A nanobody against a cyclophilin TM1367-like protein

The target was a cyclophilin TM1367-like domain-containing protein from Hyphomicrobiales, possibly a single domain of it: MKLILNMAGRDTCAIEIWEDRYPAVAEALRKILPVTSIAQHGKIVGDLLYFCLPVVMPNEKPQTLTEICKERRAAKGTAGGSVCFYGPRQQICIYYGDDVSPEPFELSYCGEIIEGATEMELAAVKTWTSPGVPLTLRLA

The starting binder was a nanobody of 113 residues: EVQLVESGGGVVQPGGSLRLSCVASRITVSTSVLAWYRQTPGNQRDWLATITNDDLLRYADSVKGRFTVSRDNAKNTVYLQMNSLRPEDTALYYCRDKVSGYWGQGTLVTVSS

Folding the sequences together gives this model.
């Protein structure tokens, strides 16, 4: 399942949602896309951009953030580029770099950035200094 | 265009200290997000420390307790104080403005007996 994230009127990155491993997340997303939201920075977590979705479901196949970062570093050489669904707060969480605090929270590690990772990092860091960035998420 | 100039690298014995400087132009360090990275040959750049516009300090586990990031707004400069240096700290050290994505040229730190 390929998505396009548009931030502040610009197509910023492409995201793959692994619907074979996360069919419930993929189904929930199909019902609401295209969707508009507001990006916020998760400053105390580190390199985190998040936004809310009109999706109410528990985490699917939950993993701790520590486990997710360890898995990505082993596979990709960086924790950056993970896309997670956080059911407790109805959020997509995008971890765009290696500065990630160990958190007790579990998330659905349901996808990754497949194109535009550098553009996404630049856009995400701007939400730290200029919060409240409009975005849209749509099927590619 | 943003310019970042690192200095203060050199040769030091294990257990020694160095202070790196990153002088910025065409950005204001107090309103941006500045970070230090290091790189050894054949490897990706490793993130070390970040200082944010709202004075949050963040450190990688490998340097926490030994390295301190700070800034002097009057000099538009960010510092990395490196204490208790080890041979594995030998690398090219980079300053980065994360908001613009620009990198400095790097300053070499060599820790050897």

The site on the target combined a helical face, bearing Glu121, Leu122, Val125, Lys126, Trp128 and Thr129, with loops that included Lys43 to Asp47, Asp98, Asp99 and Ser101. The nanobody's CDR3 lay along the helix, and its CDR2 spanned Trp128 and the loops. Residues are numbered sequentially along each chain, without an antibody numbering scheme. All structures and outcomes described here came from computation, and none was measured in the laboratory.

The first step was V99L in CDR3, where the valine rested on the target's Val125. Predicted affinity was higher, and the variant became the current lead. Leucine kept that contact and also reached Lys126 and Thr129, so the longer side chain probably buried more of the helix surface.

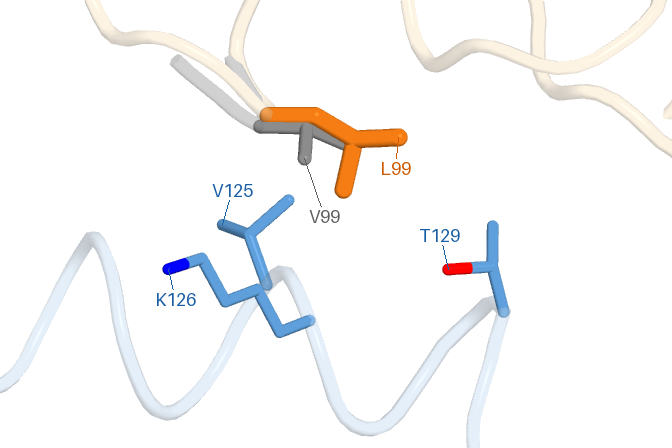
V99L beside Val125, Lys126 and Thr129, with the old side chain gray, the new one orange and target residues blue. Throughout, dashed lines are the polar contacts of just the one model drawn; the discussion ignores those that don't recur across predictions.

N53I replaced a CDR2 asparagine that lay against the target's Thr129. Computed binding went down sharply. Isoleucine still met Thr129, but the binder's neighboring Asp54 lost its salt bridge to the target's Lys43. A bulkier, nonpolar residue may have disturbed the loop.

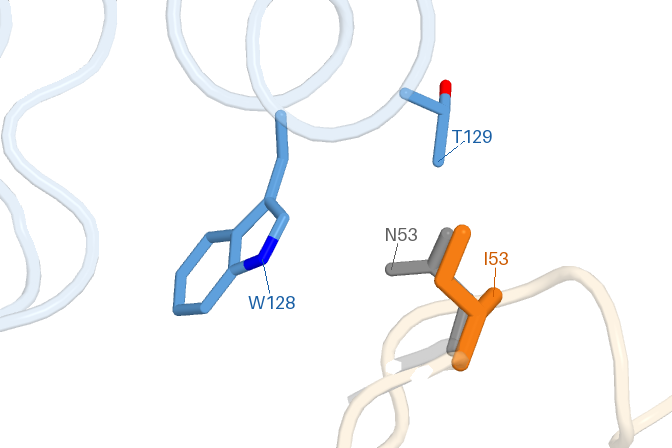
N53I with the target's Trp128 and Thr129.

D54S removed the CDR2 carboxylate that paired with the target's Lys43. Predicted affinity was about the same, and the lead was retained. Serine found no lasting partner, and other contacts shifted, with the binder's Thr50 and Lys98 both engaging the target's Asp99. The Lys43 bridge was apparently dispensable or compensated.

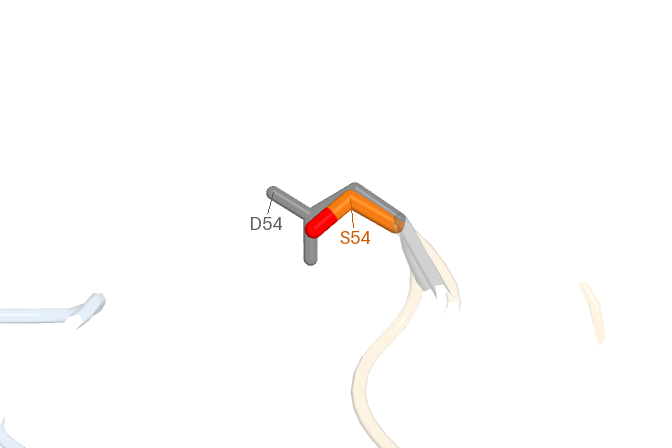
D54S, with the old binder superposed on the new pose and no target residue near enough to show.

L56S changed a CDR2 leucine that leaned on the target's Lys43 and Trp128. Predicted affinity was lower. Serine held neither residue, and the binder's Asn53 left Thr129. A small polar group probably could not cover the indole ring and the lysine's hydrocarbon stem.

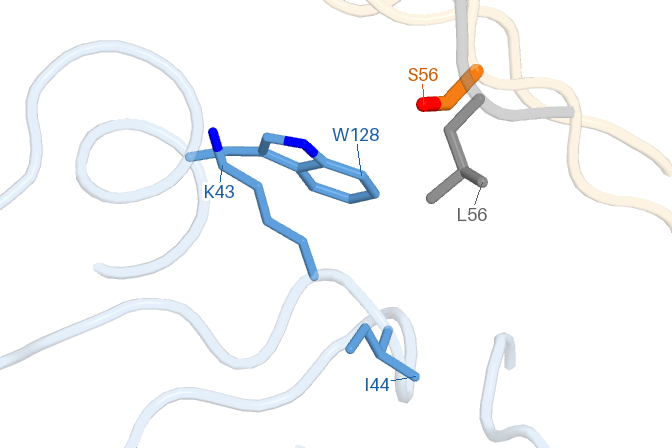
L56S with the target's Lys43, Ile44 and Trp128.

In T52V, the CDR2 residue exchanged was a threonine touching the target's Trp128. Computed binding fell steeply. Valine still touched the ring, and the binder's Thr50 gained a hydrogen bond to the target's Asp99, but the links from Asn53 to Thr129 and Asp54 to Lys43 disappeared. This spot may have been ill suited to a branched, wholly nonpolar group.

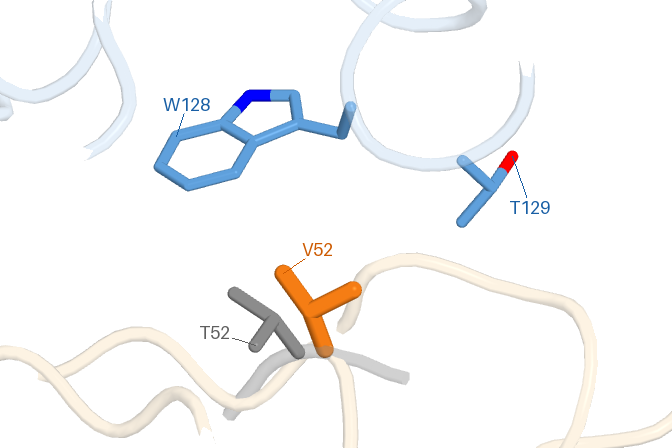
T52V with the target's Trp128 and Thr129.

N53F put an aromatic ring in place of the asparagine beside the target's Thr129. Computed binding went down. Phenylalanine settled against Trp128 instead. Although some contacts formed elsewhere, the binder's Asp54 lost Lys43 and its Arg58 lost hydrogen bonds to the target's Val45 backbone and Ser101, suggesting that the ring displaced CDR2.

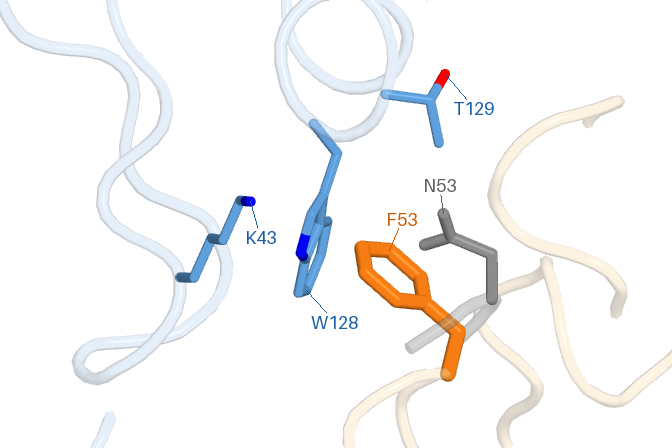
N53F with the target's Lys43, Trp128 and Thr129.

The next step combined L56V, R96G, L99A and S100D. On the target, Leu56 had met Lys43 and Trp128, Arg96 had paired with Glu121, Leu99 had covered Val125, Lys126 and Thr129, and Ser100 had grazed Leu122. Predicted affinity was far lower, and the binder could not be placed reliably. Smaller hydrophobic groups and a deleted charge were plausible causes, but could not be separated.

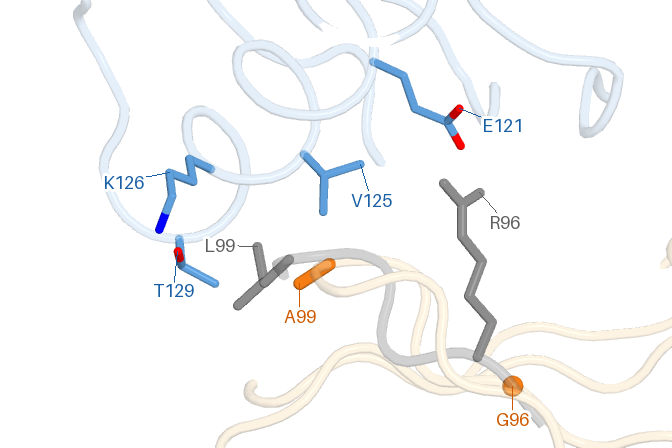
L99A and R96G with the target's Glu121, Val125, Lys126 and Thr129.

K98R changed a CDR3 lysine that formed a salt bridge with the target's Asp47 and lay across Val125. Computed binding went up, making this the current lead. Arginine preserved both interactions and added a bridge to Glu121. Its broad guanidinium group probably suited a position between acidic side chains.

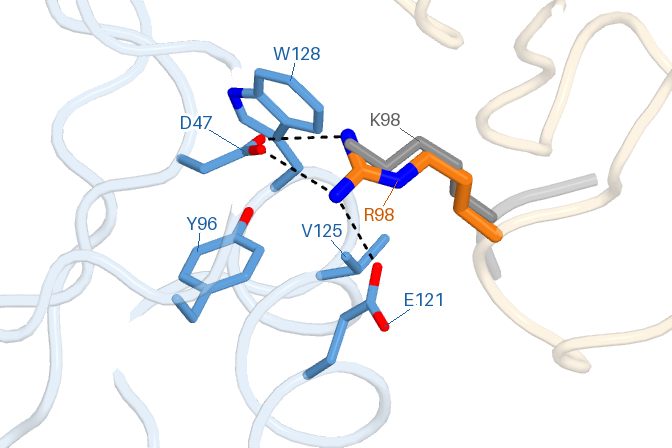
K98R with the target's Asp47, Tyr96, Glu121, Val125 and Trp128.

T52L, R58Y, R98K and G101Y were then made together. Thr52 had touched the target's Trp128, Arg98 had engaged Asp47, Glu121 and Val125, and Gly101 had brushed Leu122. Arg58 had paired with the target's Asp99 and hydrogen-bonded to Ser101 and the backbone of Ile44 and Val45. Predicted affinity dropped greatly, and no dependable binding mode emerged. Tyrosine could not have reproduced the Arg58 network, though any of the changes may have contributed.

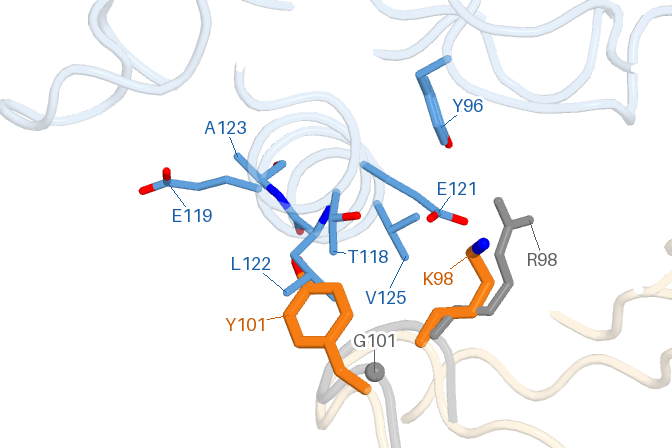
R98K and G101Y, overlaid on the earlier design's pose, near the target's Glu121, Leu122 and Val125.

Another step joined T52I, L56V, R58L and R98W, altering residues that faced the target's Trp128 and Lys43 along with the arginines paired to Asp99, Asp47 and Glu121. Computed binding went far down, leaving the complex uncertain. Offering hydrophobic groups to acidic partners was a likely liability, although no change was isolated.

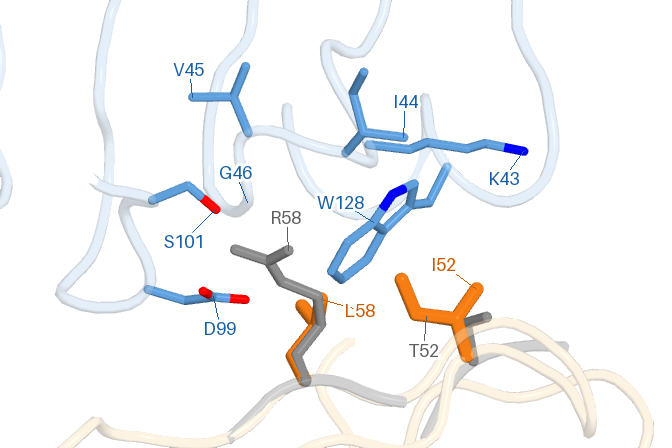
R58L and T52I, overlaid on the earlier design's pose, with the target's Lys43 to Gly46, Asp99 and Trp128.

L56I exchanged the leucine on the target's Lys43 and Trp128 for its isomer. Predicted affinity was essentially unchanged, and the change was set aside. Isoleucine met the same residues, suggesting that hydrophobic bulk mattered more here than the position of the branch.

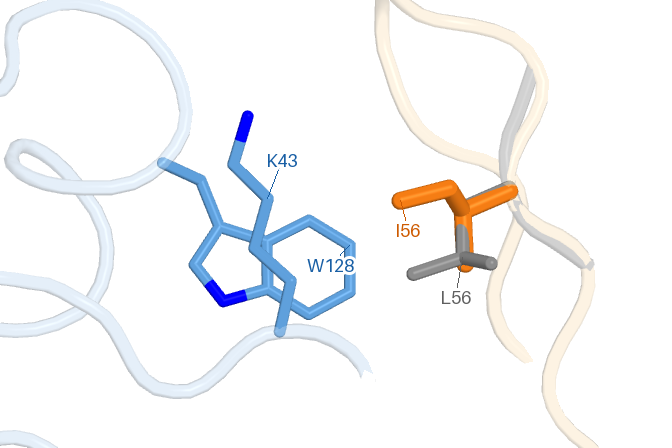
L56I with the target's Lys43 and Trp128.

V33I in CDR1 was combined with N53F, D54S and L56I. Val33 had sat against the target's Val125 and Trp128, while the CDR2 residues had contacted Thr129, Lys43 and Trp128. Predicted affinity was much lower. Phe53 reached Trp128 and Thr129, but Ile33 lost Val125, Ser54 had no partner, Ile56 met only Ile44, and Leu99 lost Lys126. N53F had been unfavorable alone, so the decline could not be assigned to V33I.

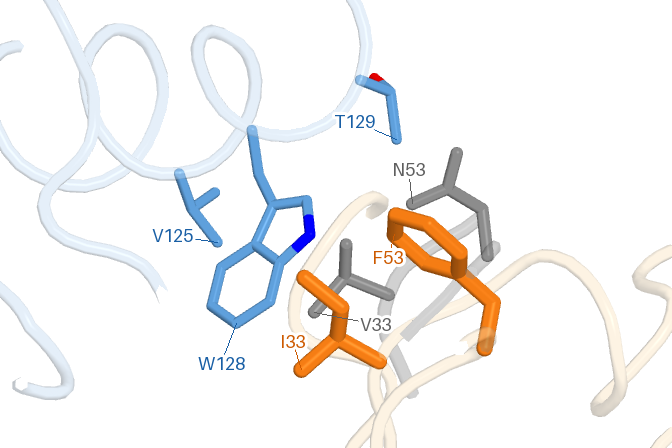
V33I and N53F with the target's Val125, Trp128 and Thr129.

S100T added a methyl group to a CDR3 serine that only skimmed the target's Leu122. Computed binding held steady, and the lead stayed in place. Threonine made equally faint contact, as might be expected at the rim of an interface.

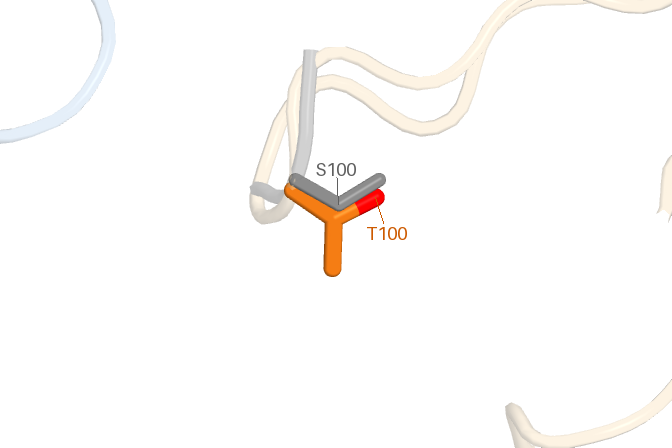
S100T, with no target residue near enough to show.

N53W placed an indole where asparagine met the target's Thr129. Predicted affinity was lower. Tryptophan contacted both Trp128 and Thr129, while the binder's Asp54 and Leu56 let go of Lys43. Each hydrophobic replacement at position 53 had broken the Asp54 bridge, but since D54S was tolerated, that break was probably a symptom of wider loop distortion.

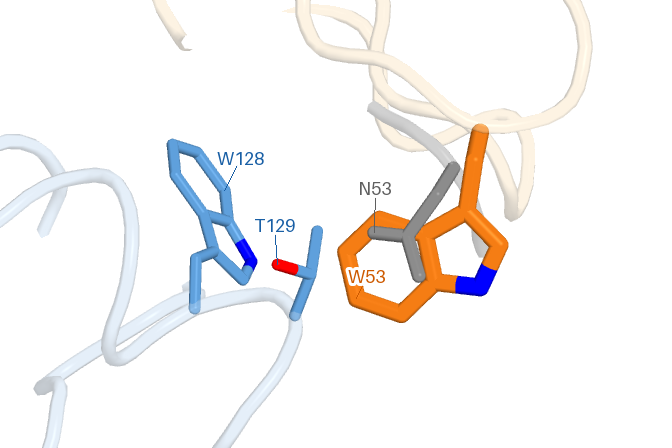
N53W with the target's Trp128 and Thr129.

T52S, D55G, L56I and S100T followed as one step. Thr52 had touched the target's Trp128, Leu56 had touched Lys43 and Trp128, Ser100 had skimmed Leu122, and Asp55 had lacked a regular partner. Computed binding went up, and all four changes entered the current lead. Ser52 kept Trp128, Ile56 added Ile44, and Asp54 hydrogen-bonded to Trp128, although Arg58 released the Val45 backbone. Because L56I and S100T had been neutral alone, the smaller serine, the flexible glycine or the combination may have let CDR2 settle better.

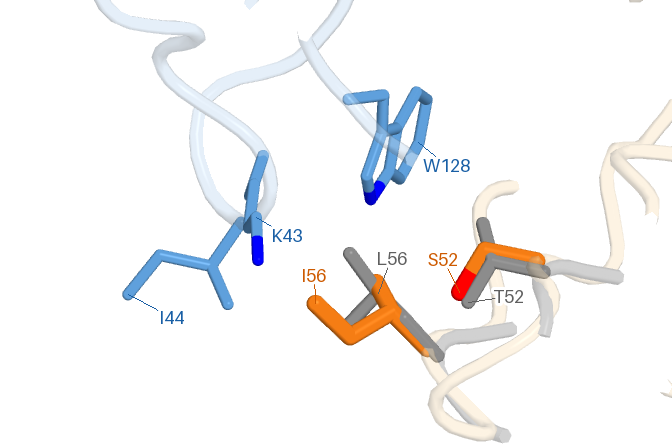
L56I and T52S with the target's Lys43, Ile44 and Trp128.

R96T replaced the CDR3 arginine paired with the target's Glu121. Predicted affinity was far lower. Threonine made no sustained contact, and the return of the Arg58 hydrogen bond to the target's Val45 did not compensate. The Arg96 salt bridge therefore appeared important even with Arg98 nearby.

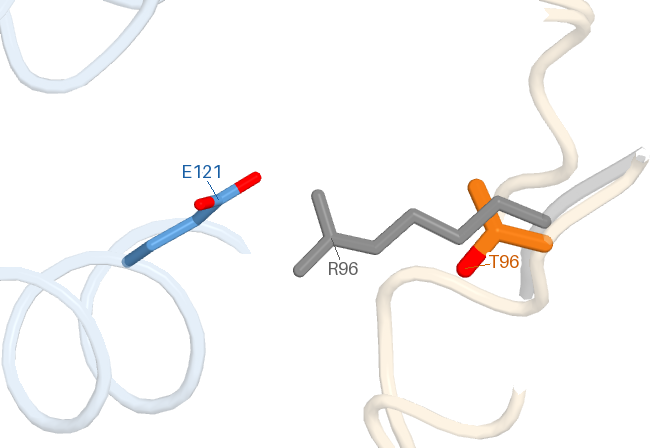
R96T with the target's Glu121.

S52A removed the hydroxyl from the serine against the target's Trp128. Computed binding scarcely moved, and serine was kept. Alanine preserved the contact, implying that a sufficiently small residue needed no hydroxyl here.

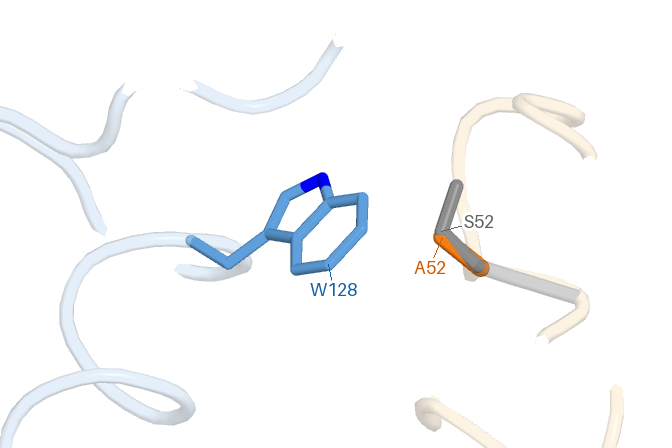
S52A with the target's Trp128.

D54E, I56V, R58Y and R96G were introduced together. Asp54 and Ile56 had engaged the target's Lys43 and Trp128, Ile56 and Arg58 had reached Ile44, and Arg58 and Arg96 had paired with Asp99 and Glu121. Predicted affinity fell heavily, with no trustworthy placement of the binder. Given R96T, losing Arg96 could have sufficed, but the separate effects were unresolved.

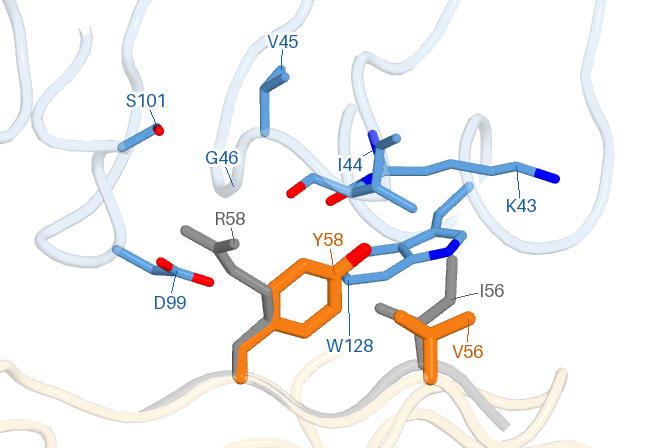
R58Y and I56V, overlaid on the earlier design's pose, with the target's Lys43 to Gly46, Asp99 and Trp128.

The best design carried T52S, D55G, L56I, K98R, V99L and S100T. Its interface was modelled with confidence, and its predicted affinity was far higher than that of the starting nanobody.

Its sequence was: EVQLVESGGGVVQPGGSLRLSCVASRITVSTSVLAWYRQTPGNQRDWLATISNDGILRYADSVKGRFTVSRDNAKNTVYLQMNSLRPEDTALYYCRDRLTGYWGQGTLVTVSS

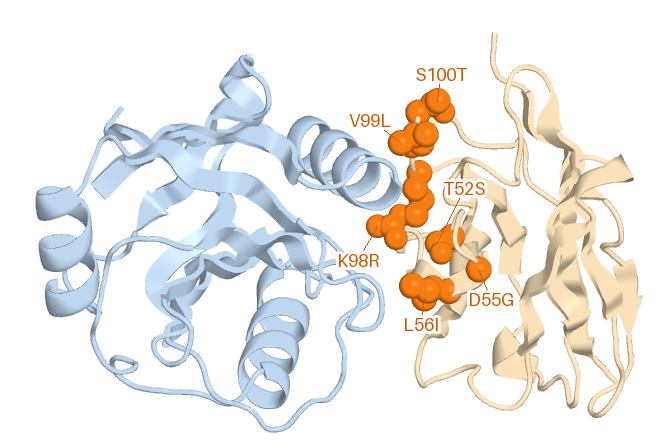
The final complex, with the target pale blue, the binder pale orange and side chains differing from the start as orange spheres.

The predictions favored a binder that covered the target's Val125 and Trp128 and supplied positive charge to the surrounding acids. In CDR3, this meant arginine at 96 for Glu121, arginine at 98 for Asp47 and Glu121, and leucine at 99 over Val125 and Lys126. In CDR2, it meant serine or alanine at 52, asparagine at 53, and leucine or isoleucine at 56. Arg58 held the target's Asp99 and Ile44 backbone, though it was replaced only in unfavorable combinations and never alone. The binder's Val33 and Trp47 added contact with the helix and acidic loop respectively, while positions 54 and 100 tolerated the single changes tried. The predictions argued against valine at 52, large hydrophobic residues at 53, a small polar residue at 56, and removal of the interface arginines.